The starting design is a 121-residue nanobody modelled against a DUF6455 domain-containing protein from Pseudooceanicola. Every structure and effect described here comes from computational prediction, and none is measured.

Target sequence: MRTLGDTNTHVFLLKRMARATGADLSPMEEAAWSAAVTRCRSCACPGLCEAKLETAERTGDGMSEAPGFCENRDLLRSLRP

Starting nanobody: QVQLVESGGGSVQAGGSLRLSCAASGYIGSITLMAWFRQAPGKGDERVAVIGTRRGRTNYADSVKGRFTISQDNAKNTVYLQMNSLKPEDTALYYCASYIIESPYTLKMNWGQGTQVTVSS

Computed backbone of the complex, before any changes:
């Protein structure tokens, strides 16, 4: 039985991904945010997600979009100005 | 089955205005976000505007700020895009997307077919 990842960990990862991709979370409502965090908690590769975030944050270059494995890729794209 | 139907496109001279509509139907659950995208010939998609359906908070692409306004009529599950001071660069297929929460694990994105906007100089 597969368990979901830790909630606080994935809230942080999702916020970091939003920052890295330039997504503006202000239109997000609580129910949508909870669903997006839950999708992030189901990710099979949070370690790869963290590594890509560390690279983007270290270089300051950001990301044009979330990685292809990210369950929230399309959502984040819709929130990017 | 979710349906998004856009309307209001057409041809207009530069400086003119158009108002687009996107009506959503056939969904289970609740819509949480609606967005307008556009695709110009030979270019990738651009997110034009997004609105959160409960609180009405919005975000706009820099290229349209001050000229375009997204709004909604929650009673009719319809979102609008008022486009003023149109430029030839705004010529594109405009289409809407909706985000629907069907369950705690399901945040489903749906697309319309689009409506053409053509701005001539």
């Amino acid at each position: 039985m597969r368990t979901l990842g830790d909630t606080n960990t994935h809230v942080f990862l999702l916020k970091r991904m939003a920052r890295a991709t330039g997504a503006d979370l202000s239109p997000m409502e609580e129910a949508a945010w909870s669903a997006a965090v839950t999708r992030c908690r189901s990710c099979a590769c949070p370690g790869l997600c963290e590594a890509k975030l560390e690279t983007a944050e270290r270089t300051g270059d950001g990301m044009s979009e979330a990685p292809g494995f990210c369950e929230n890729r399309d959502l984040l794209r819709s929130l990017r100005p | 089955q979710v349906q998004l139907v856009e309307s209001g496109g057409g041809s207009v001279q530069a400086g003119g205005s158009l108002r687009l509509s996107c009506a959503a139907s056939g969904y289970i659950g609740s819509i949480t976000l609606m967005a307008w995208f556009r695709q110009a010939p030979g270019k990738g998609d651009e997110r034009v505007a997004v609105i959160g359906t409960r609180r009405g908070r919005t975000n706009y692409a820099d290229s349209v700020k001050g000229r375009f306004t997204i709004s909604q009529d929650n009673a009719k599950n319809t979102v609008y895009l008022q486009m003023n001071s149109l430029k030839p660069e705004d010529t594109a297929l405009y289409y809407c997307a909706s985000y629907i929460i069907e369950s705690p694990y399901t945040l489903k994105m749906n697309w319309g077919q689009g409506t053409q906007v053509t701005v001539s100089s």

Numbering runs sequentially along each chain, without an antibody scheme. The binder's first two binding loops, CDR1 and CDR2, gather around the target loop from D24 to E29. Its CDR3 lies against two helical stretches, with I101 on target A31 and A32, and Y99 beside target D74, L75 and S78. The framework also takes part: binder D45 forms a salt bridge with target R77, while binder F37 and R47 meet target S78.

Each variant is made from the baseline, the best design so far, and compared with it.

## Variant 1: G52I

Binder G52, in CDR2, only grazes target P27 and E29. What happens when it becomes isoleucine?

Result: G52I is expected to be a weaker binder. The complex cannot be modelled with confidence, so there are no new contacts to inspect. Glycine has no side chain, and a branched one may not fit so near the target loop.

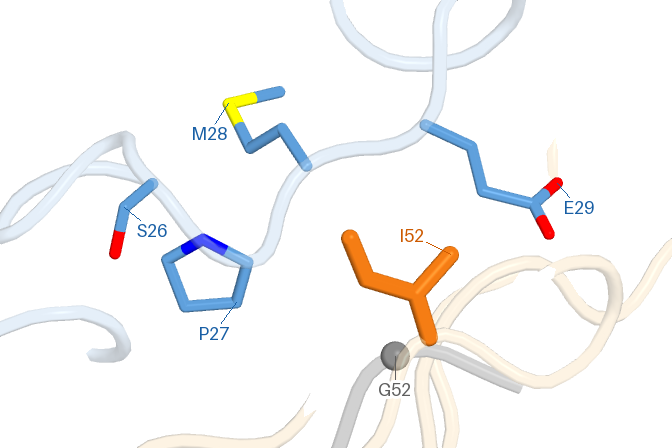
G52I near target S26, P27, M28 and E29, with the old side chain gray, the new one orange and target residues blue. In every panel, a dashed line is a polar contact in that particular model; the discussion ignores those that don't recur across predictions.

## Variant 2: I101L

Leucine is the same size as isoleucine but branches farther from the backbone. Does that matter at CDR3 position 101?

Result: With I101L, the design is expected to be a stronger binder and becomes the baseline. The leucine keeps target A31 and leaves A32. Binder L33 gains contact with target L79, and binder Y99 hydrogen-bonds to the target L75 backbone, while binder R55 and Y105 release target E29 and T38, respectively. The different branching may let the interface settle more comfortably.

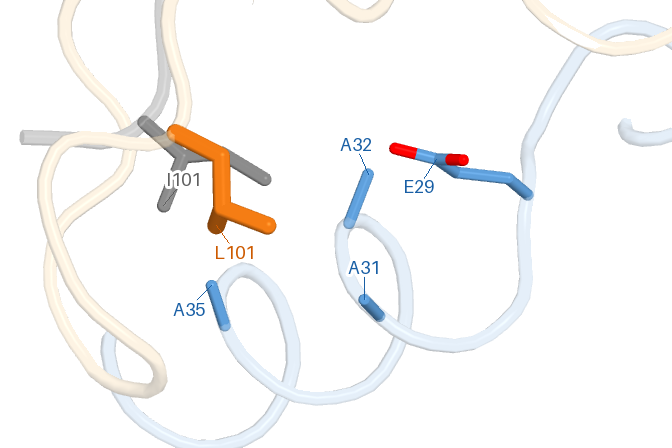
I101L beside target E29, A31, A32 and A35.

## Variant 3: L101F

How does the same position respond to the aromatic ring of phenylalanine?

Result: L101F is expected to be a far weaker binder, so L101 stays. Leucine rests on target A31, whereas the phenylalanine variant has no reliable placement. All three residues tried here are hydrophobic, which suggests that size and shape decide the fit.

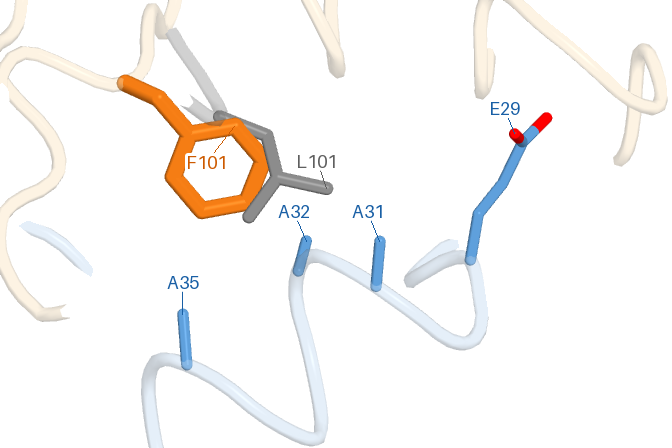
L101F beside target E29, A31, A32 and A35.

## Variant 4: A35L

Binder A35, in CDR1, scarcely reaches target S78. What does leucine do in its place?

Result: A stronger binder is expected from A35L, and it is carried forward. The longer side chain lies against target S78, plausibly filling space that alanine leaves empty. Among the accompanying shifts, binder V50 meets target P27 and binder Y105 regains target T38, while binder L33 leaves target L79.

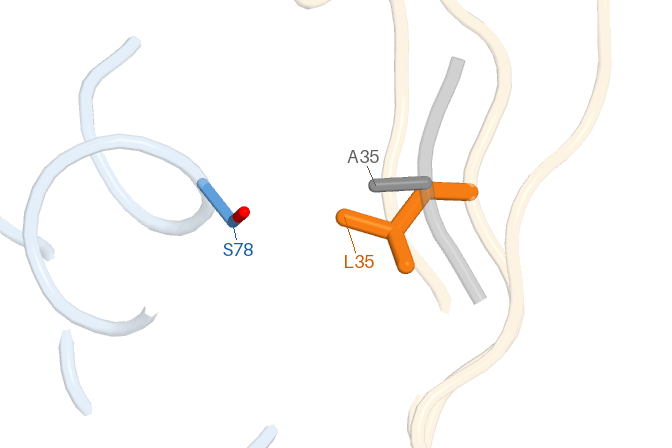
A35L next to target S78.

## Variant 5: Y99F

Binder Y99, in CDR3, hydrogen-bonds to target S78 and to the backbone of target D74 and L75. What follows when phenylalanine removes its hydroxyl?

Result: Y99F is expected to be a stronger binder and joins the baseline. Those hydrogen bonds vanish, but the ring still sits against target L75 and S78. Elsewhere, binder D45 gains a backbone hydrogen bond with target R77, and binder T53 and R54 lose theirs with target E29. A buried hydroxyl must give up water, and its bonds here may not repay that cost.

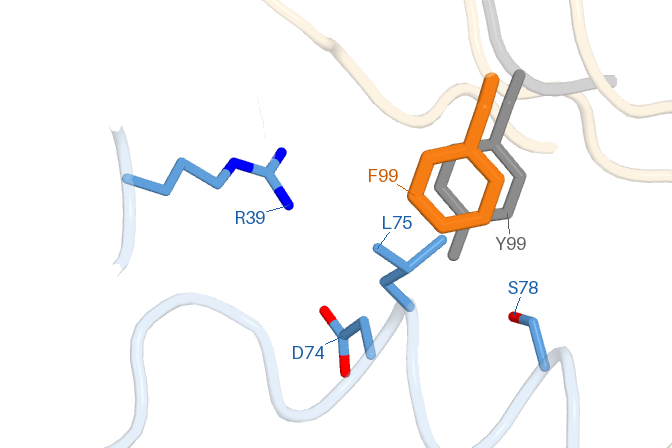
Y99F among target R39, D74, L75 and S78.

## Variant 6: M109R

Binder M109, in CDR3, lies near the acidic target D74. What is the effect of a positively charged arginine?

Result: M109R is expected to bind about as well as the baseline and is not kept. Arginine retains the contact with target D74, adding a salt bridge to it and a hydrogen bond to target S78. However, binder R47 and L107 lose hydrogen bonds to target R80 and R39, respectively, which may cancel the gain.

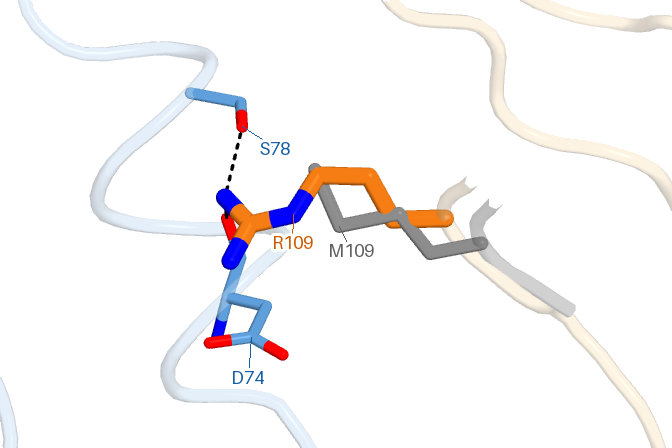
M109R with target D74 and S78.

## Variant 7: I100T

Does exchanging isoleucine for the smaller, polar threonine at CDR3 position 100 make a difference?

Result: Predicted binding is essentially unchanged by I100T, and I100 remains. Neither residue makes a consistent contact with the target, which probably explains the indifference, even though both neighbours belong to the interface.

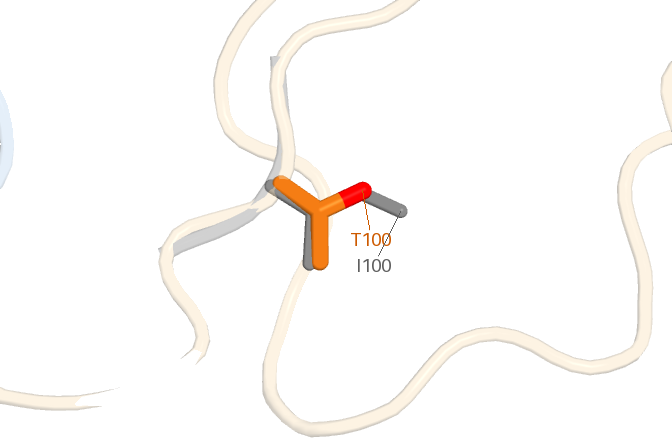
I100T, with no target residue close enough to be drawn.

## Variant 8: F99W

Tryptophan has a larger ring system than phenylalanine, with an NH group. How does it fare at binder position 99?

Result: F99W is expected to be a stronger binder, making it the new baseline. Where phenylalanine touches target L75 and S78, tryptophan spreads across target R39, D74 and L75 and hydrogen-bonds to S78. Bridging both helical stretches may outweigh the contacts lost between binder F37 and target S78 and between binder V50 and target P27.

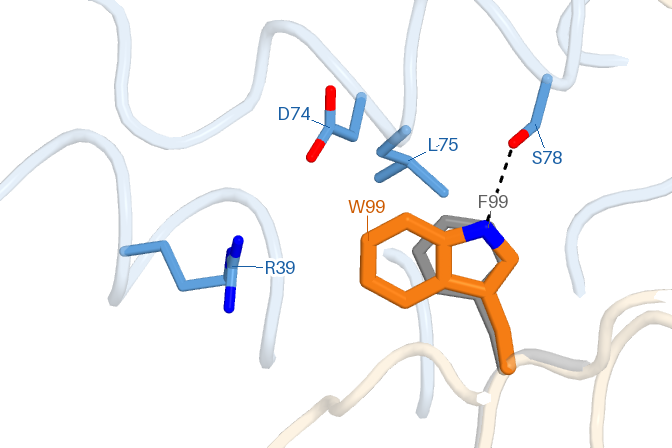
F99W among target R39, D74, L75 and S78.

## Variant 9: R55V

Binder R55, in CDR2, only brushes target E29 despite their opposite charges. What if it becomes valine?

Result: R55V is expected to be neither stronger nor weaker, and the baseline stands. Valine settles against target P27 and E29, while binder N59 loses its close fit against target D24. The trade appears even, and the arginine's charge seems dispensable.

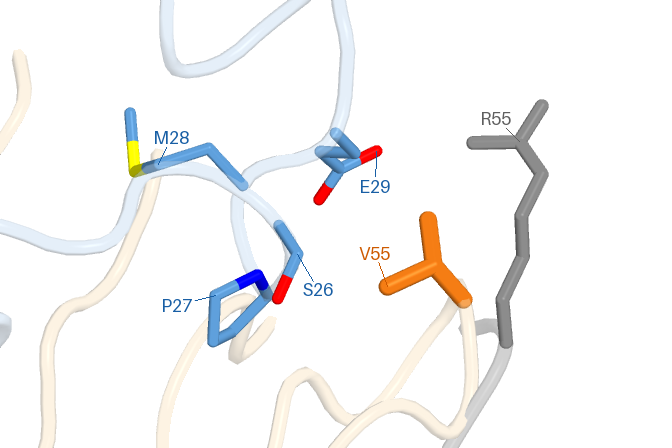
R55V near target S26, P27, M28 and E29.

## Variant 10: L35A

With tryptophan now at binder position 99, what happens if position 35 returns to alanine?

Result: The L35A reversal is expected to be a weaker binder, so leucine is retained. Alanine gives up the contact with target S78. Binder F37 regains that serine and binder L33 reaches target M28 and L79, apparently without compensating. Leucine is thus favored in two different backgrounds.

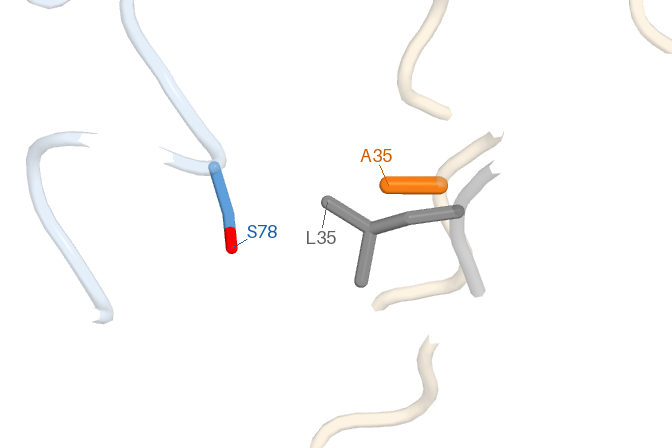
L35A next to target S78.

## Variant 11: L33G

Binder L33, in CDR1, leans on target P27. What comes of removing its side chain?

Result: L33G is expected to be a much weaker binder. No trustworthy arrangement of the complex emerges, leaving the cause uncertain. Glycine removes a hydrophobic partner for the proline ring and may also loosen CDR1.

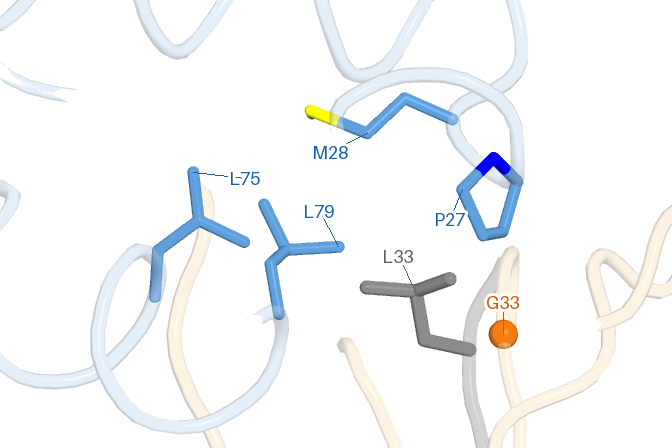
L33G with target P27, M28, L75 and L79.

## Variant 12: V50T

Threonine resembles valine, with a hydroxyl replacing one methyl group. How does that substitution play out at CDR2 position 50?

Result: A far weaker binder is expected from V50T. Valine only skims target P27 and S78, whereas threonine presses on P27 and hydrogen-bonds to the S78 backbone. Further contacts appear elsewhere, so the contacts do not explain the decline. One possibility is that a polar group is costly to bury here.

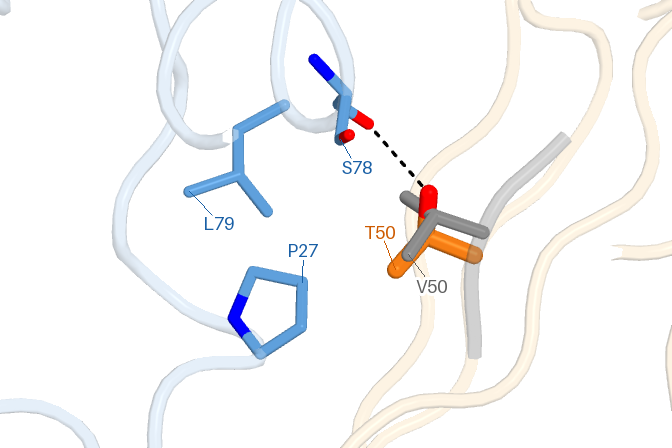
V50T near target P27, S78 and L79.

## Variant 13: W99V

What happens when binder position 99 stays hydrophobic but trades its rings for a compact valine?

Result: W99V is expected to be a far weaker binder. Valine holds only target L75, giving up R39, D74 and the hydrogen bond to S78. Binder D45 also loses its backbone bond with target R77. Binder F37, V50 and Y105 recover earlier contacts, but these seem a poor replacement for a broad ring.

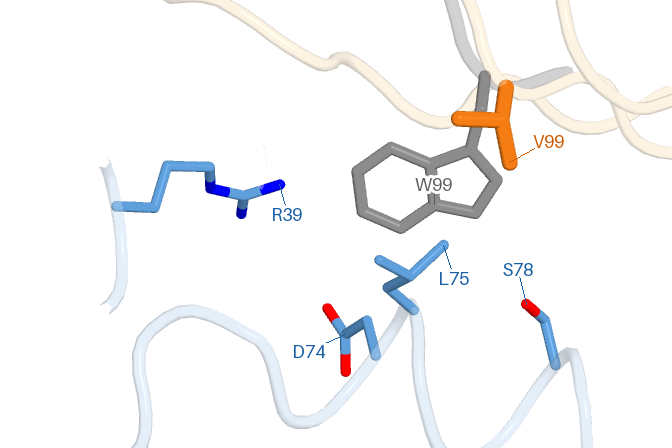
W99V among target R39, D74, L75 and S78.

## Variant 14: G52Y

Tyrosine offers a flat ring and a long reach. What does it do at CDR2 position 52?

Result: With G52Y, the design is expected to be a much weaker binder. Tyrosine lies against target P27 and L79, and binder R57 moves from target S26 to P27. Meanwhile, binder L33 loses target P27, and binder N59 loses its hydrogen bond to target D24. Together with G52I, this suggests that bulk here disturbs the neighbouring contacts.

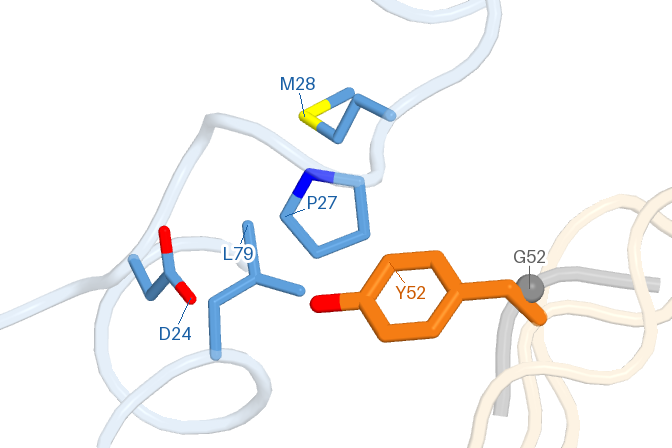
G52Y with target D24, P27, M28 and L79.

## Variant 15: W99H

Histidine has a smaller, more polar ring than tryptophan. How do they compare at binder position 99?

Result: W99H is expected to be a comparable binder, and W99 stays. Histidine touches target L75 and S78 and preserves the hydrogen bond to S78, though it no longer covers R39 or D74. Binder M109 and L107 pick up target D74 and A32, respectively, while binder T32 loses its hydrogen bond to target E29. A smaller ring may suffice when neighbours share the work.

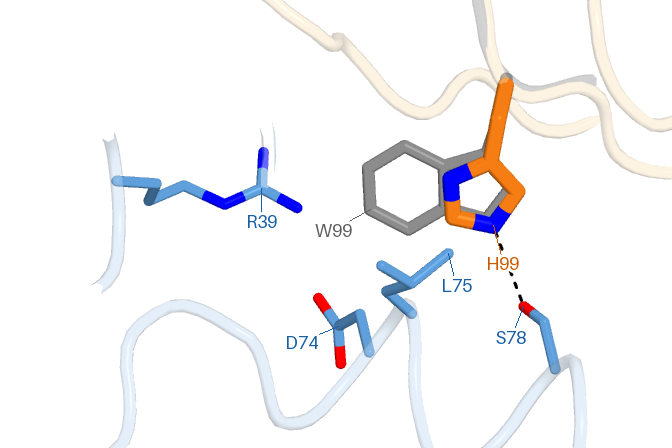
W99H among target R39, D74, L75 and S78.

## Variant 16: Y105L

Binder Y105, in CDR3, now makes only glancing contact with target A35. What changes with leucine?

Result: Y105L leaves expected binding about level and is not adopted. Leucine rests on target T38, with no other contacts shifting. This position seems to contribute little with either side chain.

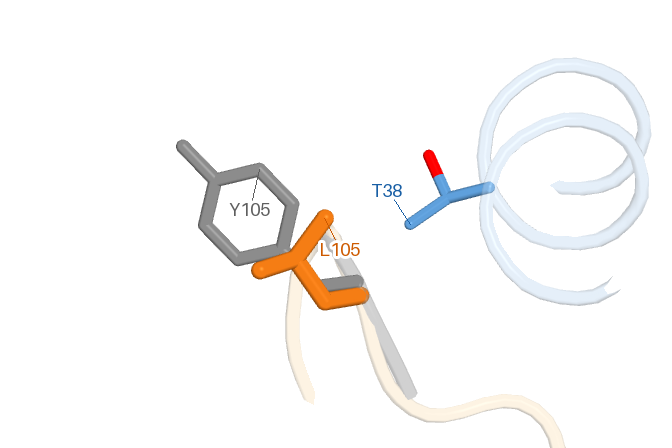
Y105L beside target T38.

## Variant 17: V50Y

How does CDR2 position 50 respond when valine gives way to the much larger tyrosine?

Result: V50Y is expected to be a far weaker binder, and valine remains. This variant cannot be placed confidently on the target. Valine's light touch on target P27 and S78 need not mean there is spare room, and the ring may crowd the site.

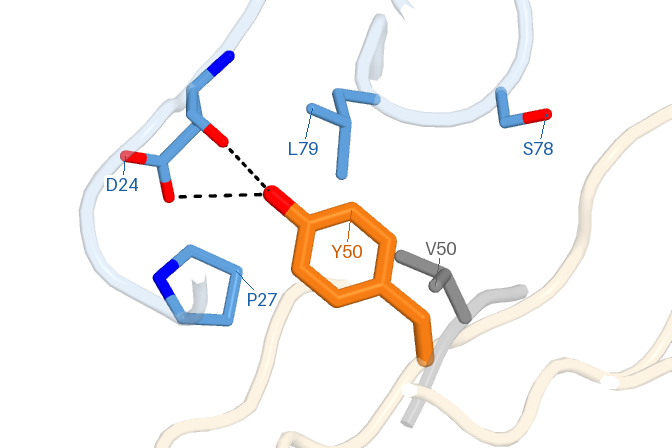
V50Y near target D24, P27, S78 and L79.

## The final design

The best design overall is variant 8, which carries A35L, Y99W and I101L relative to the start. It is expected to be a far stronger binder than the starting nanobody, although its interface is predicted with only moderate confidence.

Final sequence: QVQLVESGGGSVQAGGSLRLSCAASGYIGSITLMLWFRQAPGKGDERVAVIGTRRGRTNYADSVKGRFTISQDNAKNTVYLQMNSLKPEDTALYYCASWILESPYTLKMNWGQGTQVTVSS

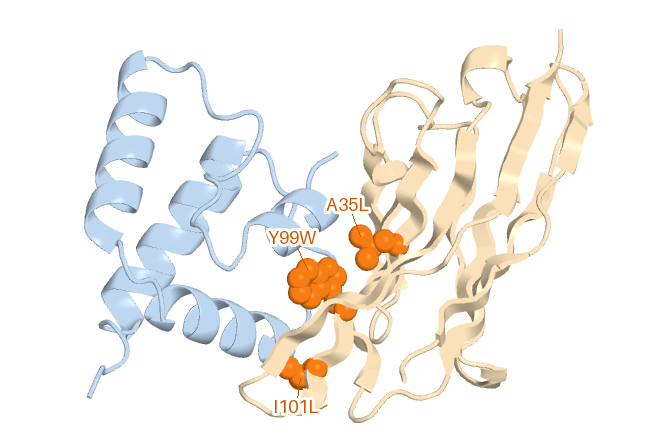
The whole final complex, with the target pale blue, the binder pale orange and side chains that differ from the start as orange spheres.

## What this target wants

Against the target's helices, the predictions favor an aromatic ring at binder position 99, covering target L75 and hydrogen-bonding to S78. Tryptophan and histidine do about equally well, while tyrosine trails even phenylalanine despite its hydrogen bonds. Leucine is preferred at binder position 101, against target A31, and at position 35, against target S78.

Around target P27, the predictions favor keeping the binder's hydrophobic L33, small nonpolar V50 and G52 with no side chain. Hydrogen bonds from binder T32 to target E29, binder N59 to target D24, and framework D45 and R47 to target R77, S78 and R80 also support the modelled interface, though no variant tests those positions.

The changes to avoid in the binder are bulk at 52, threonine or tyrosine at 50, phenylalanine at 101, and small side chains at 33, 35 or 99. The substitutions tried at 55, 100, 105 and 109 make little predicted difference. On this surface, a well-fitting shape appears to count for more than an added hydrogen bond or salt bridge.